Engineer: The target is a peptidase inhibitor family I36 protein from Actinoplanes, possibly a single domain of it, with this sequence: MMLTAVAGVGSTLVASPASAHPVSWGWSDNHTLCTQSWCVRNGNVVRMWQAILWVDGFDNGQGTGFIDGGYGTNTHNQTFQYQYTYIGDNQSDGEVGPITWGFAQRFCDDWISGSYTYYVYCGQPSGTRTMQMRENRSTGEWSFVNPRTGAWTGSSH

The starting minibinder is: RRVRFTSEEKAILMYLAALLEALGGDDDEDEDELRARAGSSSAEELAPLRREANELFQEFAAELVRRRQ

Predicted starting complex, target first:
Amino acid sequence: MMLTAVAGVGSTLVASPASAHPVSWGWSDNHTLCTQSWCVRNGNVVRMWQAILWVDGFDNGQGTGFIDGGYGTNTHNQTFQYQYTYIGDNQSDGEVGPITWGFAQRFCDDWISGSYTYYVYCGQPSGTRTMQMRENRSTGEWSFVNPRTGAWTGSSH
Amino acid sequence: RRVRFTSEEKAILMYLAALLEALGGDDDEDEDELRARAGSSSAEELAPLRREANELFQEFAAELVRRRQ
């Protein structure tokens, strides 16, 4: 019986792979978000993306209520509009892949305090909305202050 | 698009960030867990204060950015 010794302990393998942890370091190799079952479509990484959309005014007219943690048709359509507006027609598929994640990783300013680098995430058009974020300096794990709740929120799903 | 705030502006932002942290800044790792706990009186009492502190940070930072546009 080799399952336990090599791959039989699924929890050990799940605890090790990058897919089991929050958004870390550069965003362009983050989880793909979309409406399909093979994407991440629920949880805090979806809330993070919805918060990013909210910062830039792509909130489906719902304000912070848009940040609900579920990647459905509304989030797809707002992601499409974000991509069309800022990235390009050929990148406008309503899905958050490497190019869209990489484009979104930009900040107005930052400072170091304790274990974290803190960031101010600012909207485009700039000055309309902002959001506080931070990256753990040891692990690279990202967190954000959820605009809906005001609470520091991890980026895990 | 980097917008360089002055040392004084950053000090104010850092103060507001510390205020937010003191109001329960390190939540657990999942908003769904926070929503489940929001049914408790303690979580419900702090939630409006956290939202207000966050709104203050957001509004101040947005104003600083607008002044540079």

Analyst: Every structure and outcome here is computed, so each ranking reflects a predicted interface and not a measurement.

Engineer: The first round is K10Q. Lys10, in the binder's first helix, lies against the target's Asp109, forms a salt bridge with it and hydrogen-bonds to the backbone of Asp110. How does glutamine fare?

Analyst: It ranks worse. Gln10 still touches Asp109 and hydrogen-bonds to it, but the salt bridge and the bond to Asp110 are gone, as are two more distant contacts with the target's tryptophans. This acidic patch probably prefers a positive charge to a neutral partner.

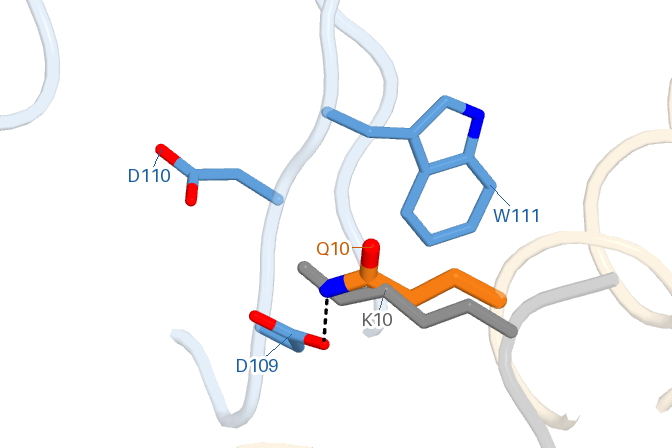
K10Q is shown beside the target's Asp109, Asp110 and Trp111, with the old side chain gray, the new one orange and target residues blue. In every panel, a dashed line is a polar contact in that particular model; the discussion ignores those that don't recur across predictions.

Engineer: What about L13Q? Leu13, a turn further along that helix, rests against the target's Trp111.

Analyst: That ranks far worse. The prediction no longer places the binder with confidence, so there are no new contacts to read. The likely cause is that a polar amide makes a poor substitute for a hydrophobic side chain covering an indole ring.

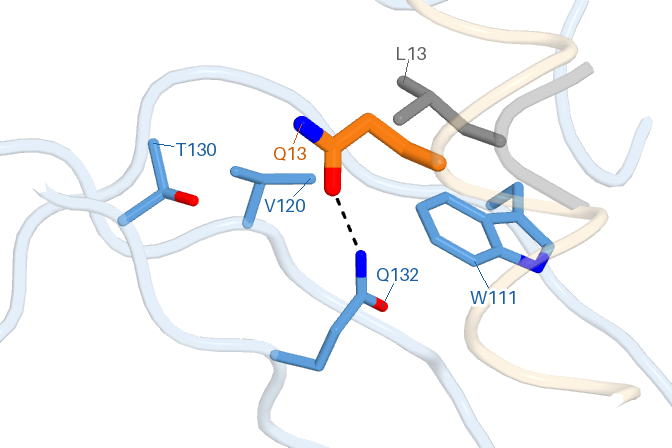
L13Q is shown with the target's Trp111, Val120, Thr130 and Gln132.

Engineer: Next is R51I, in the binder's third helix, where Arg51 leans on the target's Thr149.

Analyst: The ranking is about the same, and the starting design remains the incumbent. Ile51 meets Thr149 just as arginine does, which suggests that this contact depends little on charge.

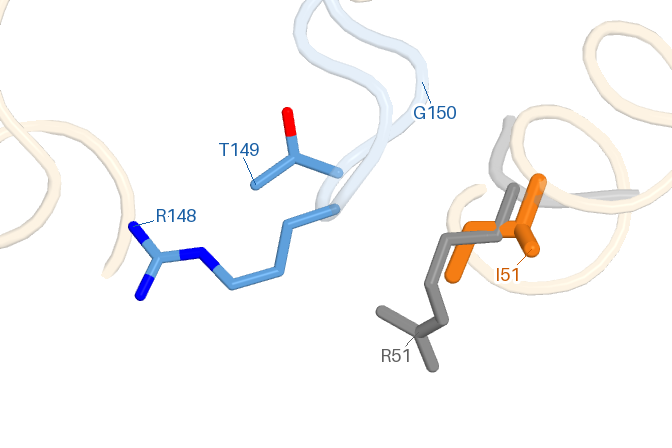
R51I is shown with the target's Arg148, Thr149 and Gly150.

Engineer: This round pairs K10R with A17F. Lys10 has its links to Asp109 and Asp110, while Ala17, also in the first helix, only grazes the target's Trp111 and Gln132.

Analyst: Together they rank far worse. Arg10 keeps the salt bridge and reaches Trp111, and Phe17 contacts the target's Trp111, Tyr118, Val120, Gln132 and Trp152. Meanwhile the binder's Asn54 loses Val145 and its Phe57 loses Trp111. A large ring replacing a methyl group may force the binder to sit differently, though this pair cannot separate the two substitutions.

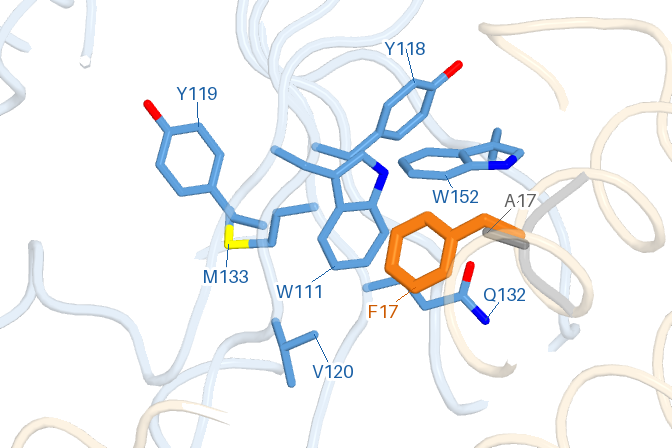
A17F is shown with the old binder laid onto the new pose, near the target's Trp111, Tyr118, Val120, Gln132 and Trp152.

Engineer: And K10D with R50G? Lys10 pairs with Asp109, and Arg50, in the third helix, lies across the target's Gly150 and Ala151.

Analyst: The design ranks far worse. Asp10 puts a negative charge beside Asp109, and Gly50 hardly reaches Gly150. The binder's N-terminal loop also lets go: Arg2 loses its salt bridge to Asp110, and Val3 and Phe5 lose their backbone bonds to Cys108 and Asp109. Charge repulsion is a plausible cause, but glycine also removes packing and tends to loosen a helix, so either could contribute.

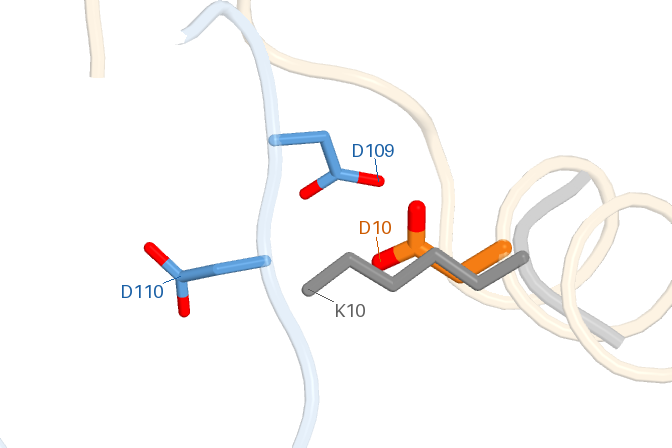
K10D is shown with the target's Asp109 and Asp110.

Engineer: Now K10R comes with D28G. Lys10 again starts at the acidic patch, and Asp28, in a binder loop, just brushes the target's Trp152.

Analyst: This ranks level with the incumbent, so neither substitution is kept. Arg10 holds the Asp109 salt bridge and touches Trp111, while Gly28 only skims the target's Asn44, Trp152 and Thr153. Arginine seems tolerated, presumably because it preserves the charge, which makes Phe17 the likelier problem in the earlier pair.

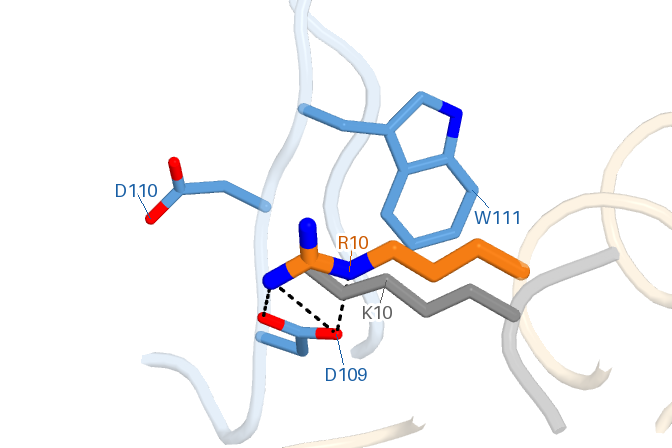
K10R is shown with the target's Asp109, Asp110 and Trp111.

Engineer: What happens with R50Y alone? Arg50 is the residue covering the target's Gly150 and Ala151.

Analyst: It ranks far worse, and no dependable binding arrangement emerges. The contacts therefore cannot explain the result. One possibility is that a long, flexible side chain follows this target loop in a way that neither a rigid ring nor glycine can.

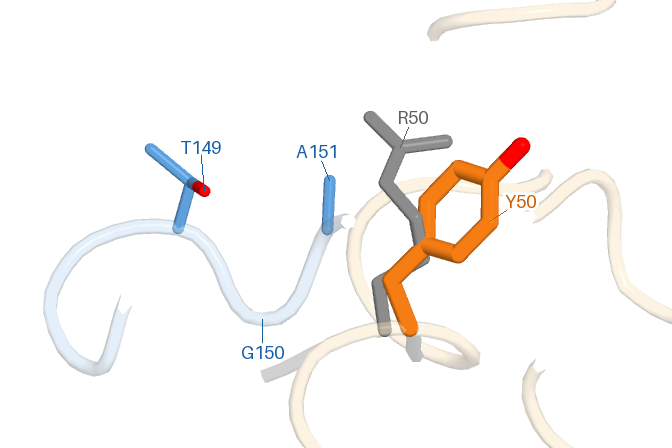
R50Y is shown with the target's Thr149, Gly150 and Ala151.

Engineer: Then F5Y. Phe5, in the binder's N-terminal loop, makes a backbone hydrogen bond to the target's Asp109 and nestles against Asp109 and Val120.

Analyst: Tyrosine ranks worse, although it keeps all of those contacts. They offer no explanation; perhaps the added hydroxyl is costly to bury beside a hydrophobic surface.

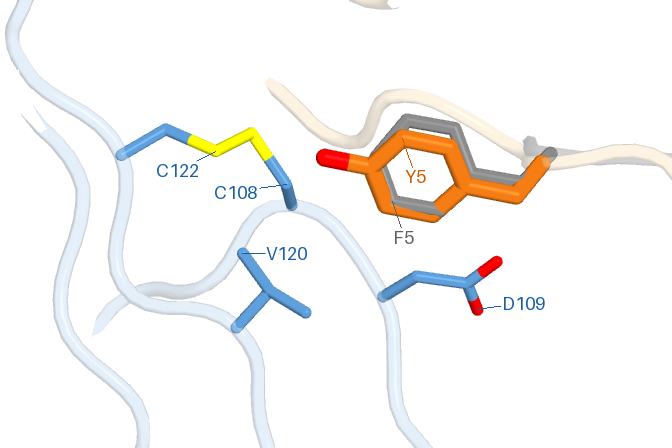
F5Y is shown with the target's Cys108, Asp109, Val120 and Cys122.

Engineer: How about L13F, at the leucine that rests against the target's Trp111?

Analyst: It ranks better and becomes the incumbent. Phe13 spans Trp111 and Val120. Nearby, the binder's Lys10 now touches Trp111, and Met14 reaches Ser113 and Tyr118. Some contacts disappear, including Lys10's bond to Asp110, Glu21's bond to Trp152 and Phe57's contact with Trp111. The larger ring probably fills this hydrophobic patch more fully than leucine, and suits it far better than glutamine.

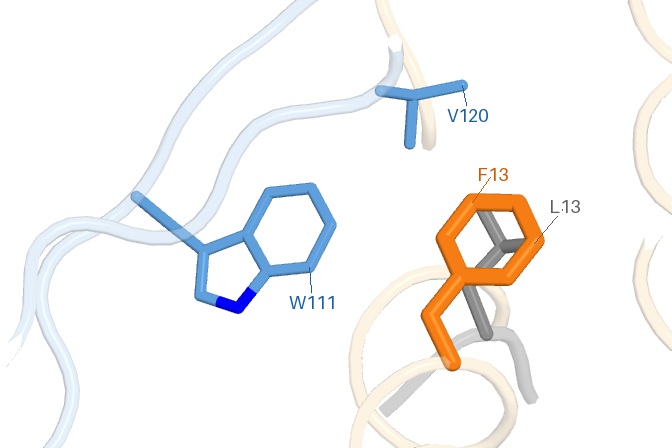
L13F is shown with the target's Trp111 and Val120.

Engineer: With Phe13 in place, the round is K10R plus Q58K. Lys10 now pairs with Asp109 and touches Trp111. Gln58, in the third helix, has only glancing contact with the target's Trp54, Thr128, Thr130 and Pro147.

Analyst: The pair ranks better, and both substitutions join the incumbent. Arg10 keeps lysine's partners. Lys58 lies against the target's Trp54 and hydrogen-bonds to the backbone of Pro147. The binder's Asn54 also bonds to that backbone, Arg1 to Gly123's, and Phe13 gains a backbone bond with Gln132, though Arg2 loses its salt bridge to Asp109. Lysine's hydrocarbon stem and charged tip plausibly suit a ring with a carbonyl nearby, but neither substitution is tested alone.

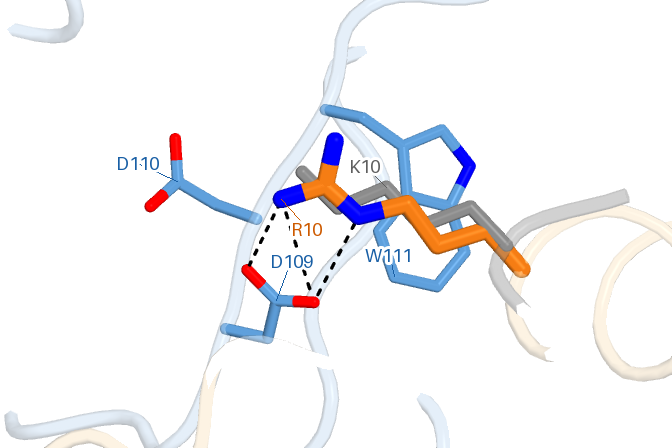
K10R is shown in the Phe13 design with the target's Asp109, Asp110 and Trp111.

Engineer: Next, K58Q with A62L. Lys58 has those contacts with the target's Trp54 and Pro147, and Ala62, a turn further on, sits against Thr128.

Analyst: That combination ranks worse. Gln58 still touches Trp54 but lacks the bond to Pro147, while Leu62 reaches Gly127 as well as Thr128. The binder's Arg1 loses Gly123 and Pro125, and Phe13 loses its backbone bond. The result fits a useful role for Lys58, but extra bulk at position 62 could also be responsible.

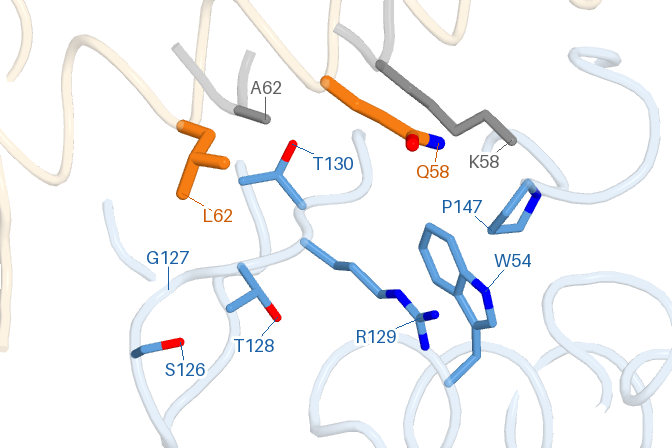
K58Q and A62L are shown with the target's Trp54, Gly127, Thr128, Thr130 and Pro147.

Engineer: What of N54M with L56A, both in the third helix? The binder's Asn54 bonds to the backbone of Pro147 and touches Gly150. Leu56 has no lasting contact with the target.

Analyst: They rank worse. Met54 contacts Val145 and Gly150 but cannot donate asparagine's hydrogen bond, and Ala56 stays clear of the target. The added hydrophobic contact may not repay the lost bond, or trimming Leu56 may weaken the binder's own fold.

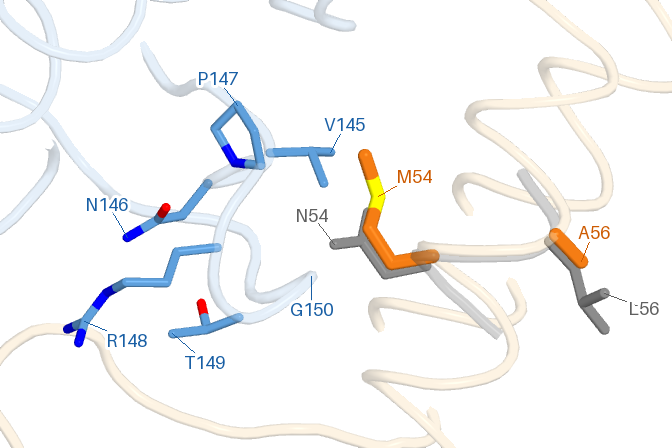
N54M and L56A are shown with the target's loop from Val145 to Gly150.

Engineer: This round has L20I and D27P. Leu20, in the first helix, meets the target's Val145, and Asp27, in the following loop, lightly touches Trp152.

Analyst: The result ranks worse than the incumbent. Ile20 contacts Val145 and Trp152, and Pro27 contacts Trp152 and Thr153. However, the binder's Phe13 and Asn54 lose their hydrogen bonds to Gln132 and Pro147, and Ala62 leaves Thr128. A beta-branched helix residue or a stiffer loop could shift the binder enough to make that unfavorable trade.

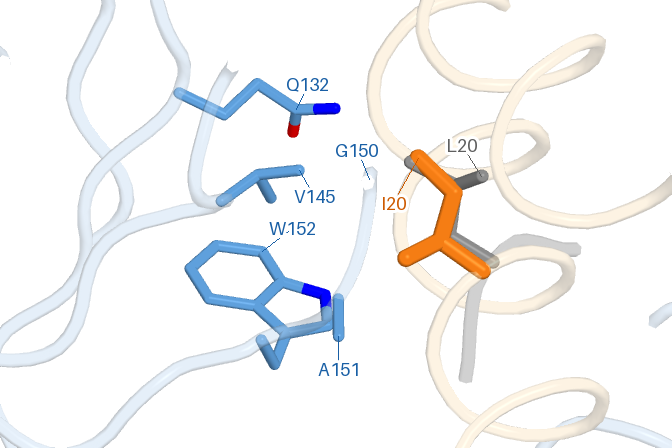
L20I is shown with the old binder laid onto the new pose, near the target's Gln132, Val145 and Trp152.

Engineer: And E29V with V65I? The loop residue Glu29 makes no consistent target contact, while Val65, late in the third helix, touches the target's Thr128.

Analyst: There is no real change in rank, so the incumbent stays. Val29 remains away from the target, and Ile65 reaches Thr130 as well as Thr128. Hydrogen bonds elsewhere are both gained and lost. This edge seems to accommodate a slightly larger side chain without rewarding it.

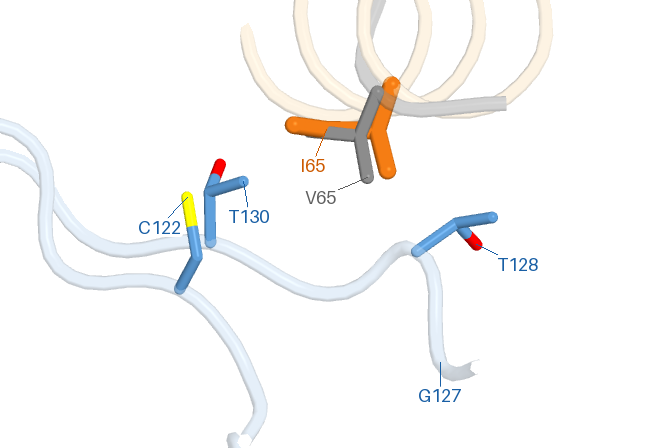
V65I is shown with the target's Cys122, Gly127, Thr128 and Thr130.

Engineer: Now F13L. In the incumbent, Phe13 contacts the target's Trp111, Val120 and Gln132, and makes a backbone hydrogen bond with Gln132.

Analyst: Leucine ranks far worse, and only grazes those residues. The binder's Leu20 also slips from Val145 to Gly150, Arg50 loses Gly150, and Arg1 loses its bond to Gly123. Since this is a lone substitution, it strongly supports Phe13, whose ring appears to seat the helix and so help distant contacts hold.

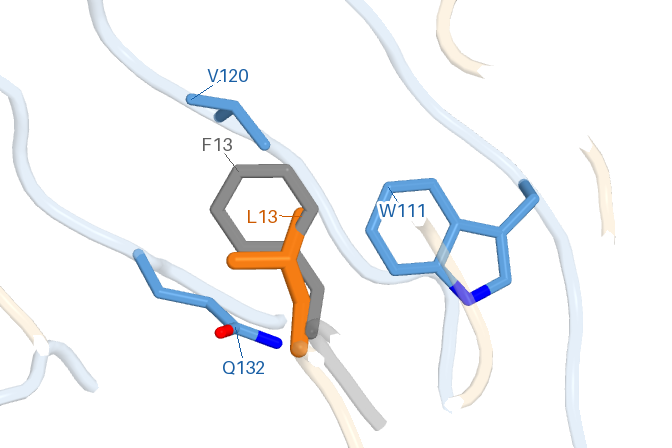
F13L is shown with the target's Trp111, Val120 and Gln132.

Engineer: What does D28E do? The binder's Asp28 now makes only faint contact with the target's Asn44 and Gly154.

Analyst: It ranks about the same and is not carried forward. Glu28 lies against the target's Arg47, forms salt bridges with Arg47 and Arg148, and hydrogen-bonds to Asn146. Those gains may be offset by the cost of shedding water and ordering a flexible loop. With glycine also seemingly tolerated, this position appears to matter little.

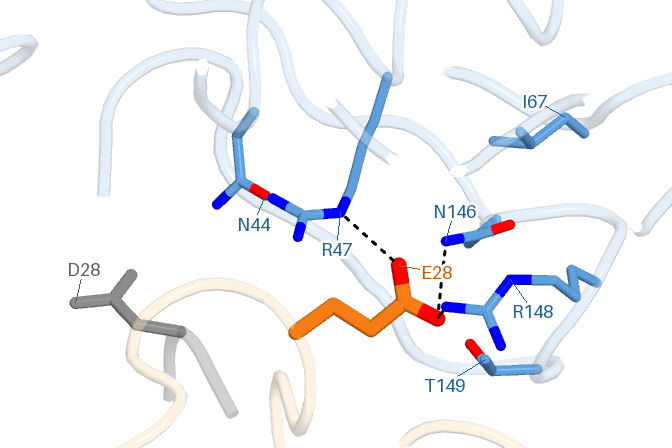
D28E is shown with the old binder laid onto the new pose, near the target's Asn44, Arg47, Asn146 and Arg148.

Engineer: Next are E33F and F57Y. Glu33, in the second helix, does not stay in contact with the target. Phe57, in the third, presses against the target's Gln132.

Analyst: The pair ranks worse. Phe33 finds no target partner, and Tyr57 only skims Thr130, Met131 and Gln132. The hydroxyl may keep the ring from settling, although an effect of Phe33 on the binder itself cannot be excluded.

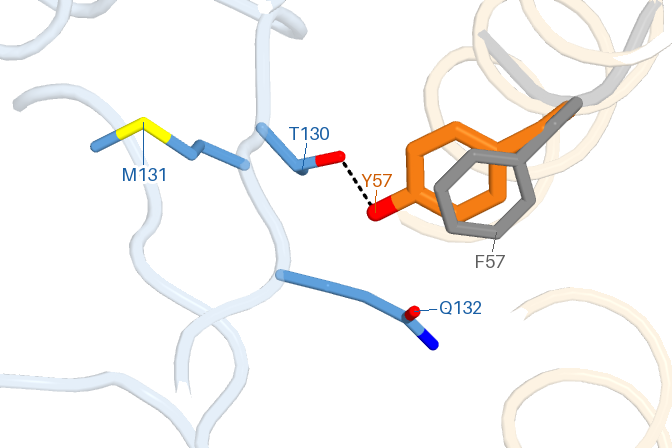
F57Y is shown with the target's Thr130, Met131 and Gln132.

Engineer: How do A62V and Q69M fare? Ala62 sits against the target's Thr128, and the binder's C-terminal Gln69 hydrogen-bonds to the backbones of Pro125 and Gly127.

Analyst: They rank far worse. Val62 still meets Thr128, but Met69 trades those hydrogen bonds for a nonpolar contact with Ser126. The binder's Arg1 also loses Gly123 and Pro125, so both ends of the chain have less hold on this loop. Losing the amide may be the cause, but both pairs that enlarge Ala62 rank worse, so crowding there is also plausible.

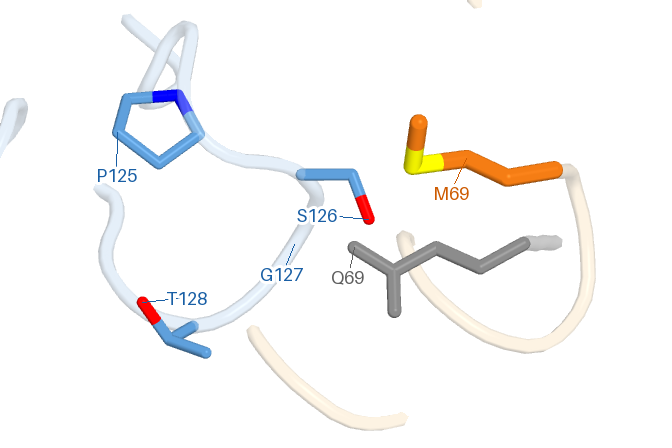
Q69M is shown with the target's Pro125, Ser126, Gly127 and Thr128.

Engineer: Which design comes out on top?

Analyst: The one carrying K10R, L13F and Q58K. It ranks far better than the start and has a confidently predicted interface, though whether it really binds is unknown. Its sequence is: RRVRFTSEERAIFMYLAALLEALGGDDDEDEDELRARAGSSSAEELAPLRREANELFKEFAAELVRRRQ

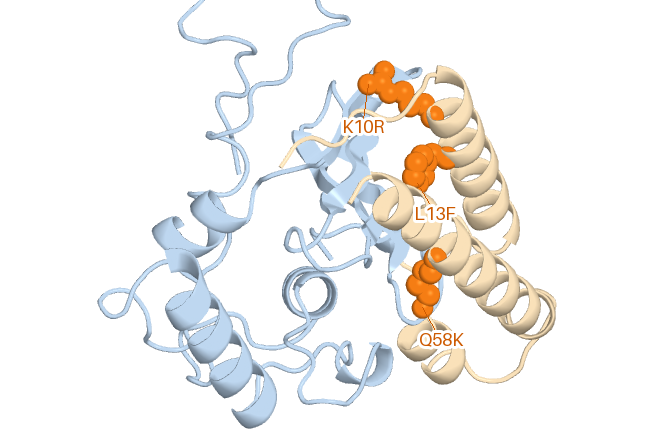
The final complex is shown with the target pale blue, the binder pale orange and the side chains that differ from the start as orange spheres.

Engineer: What does this target want from a binder?

Analyst: Most clearly, the predictions favor phenylalanine at binder position 13, over the target's Trp111 and Val120, and a positive side chain at 10, facing Asp109. They favor keeping Phe5, whose backbone joins Val3's in bonding to the target's Cys108 and Asp109, and Arg50 across Gly150 and Ala151. In the model, Met14, Leu20 and Glu21 extend the first helix's contact to the target's Tyr118, Val145 and Arg134.

Paired substitutions suggest, less firmly, hydrogen-bond donors for the target's loop backbones: Asn54 and Lys58 at Pro147, and Gln69 at Pro125 and Gly127. They also point to keeping Leu20 and Phe57, with small side chains at 17 and 62. Binder positions 28, 29, 51 and 65 appear more forgiving.

The predictions disfavor a neutral or acidic residue at 10, a polar or smaller one at 13, and tyrosine at 5 or 50. They also give no reason to chase extra contacts alone, since new salt bridges at the rim leave the rank unchanged, and added packing often comes with losses elsewhere.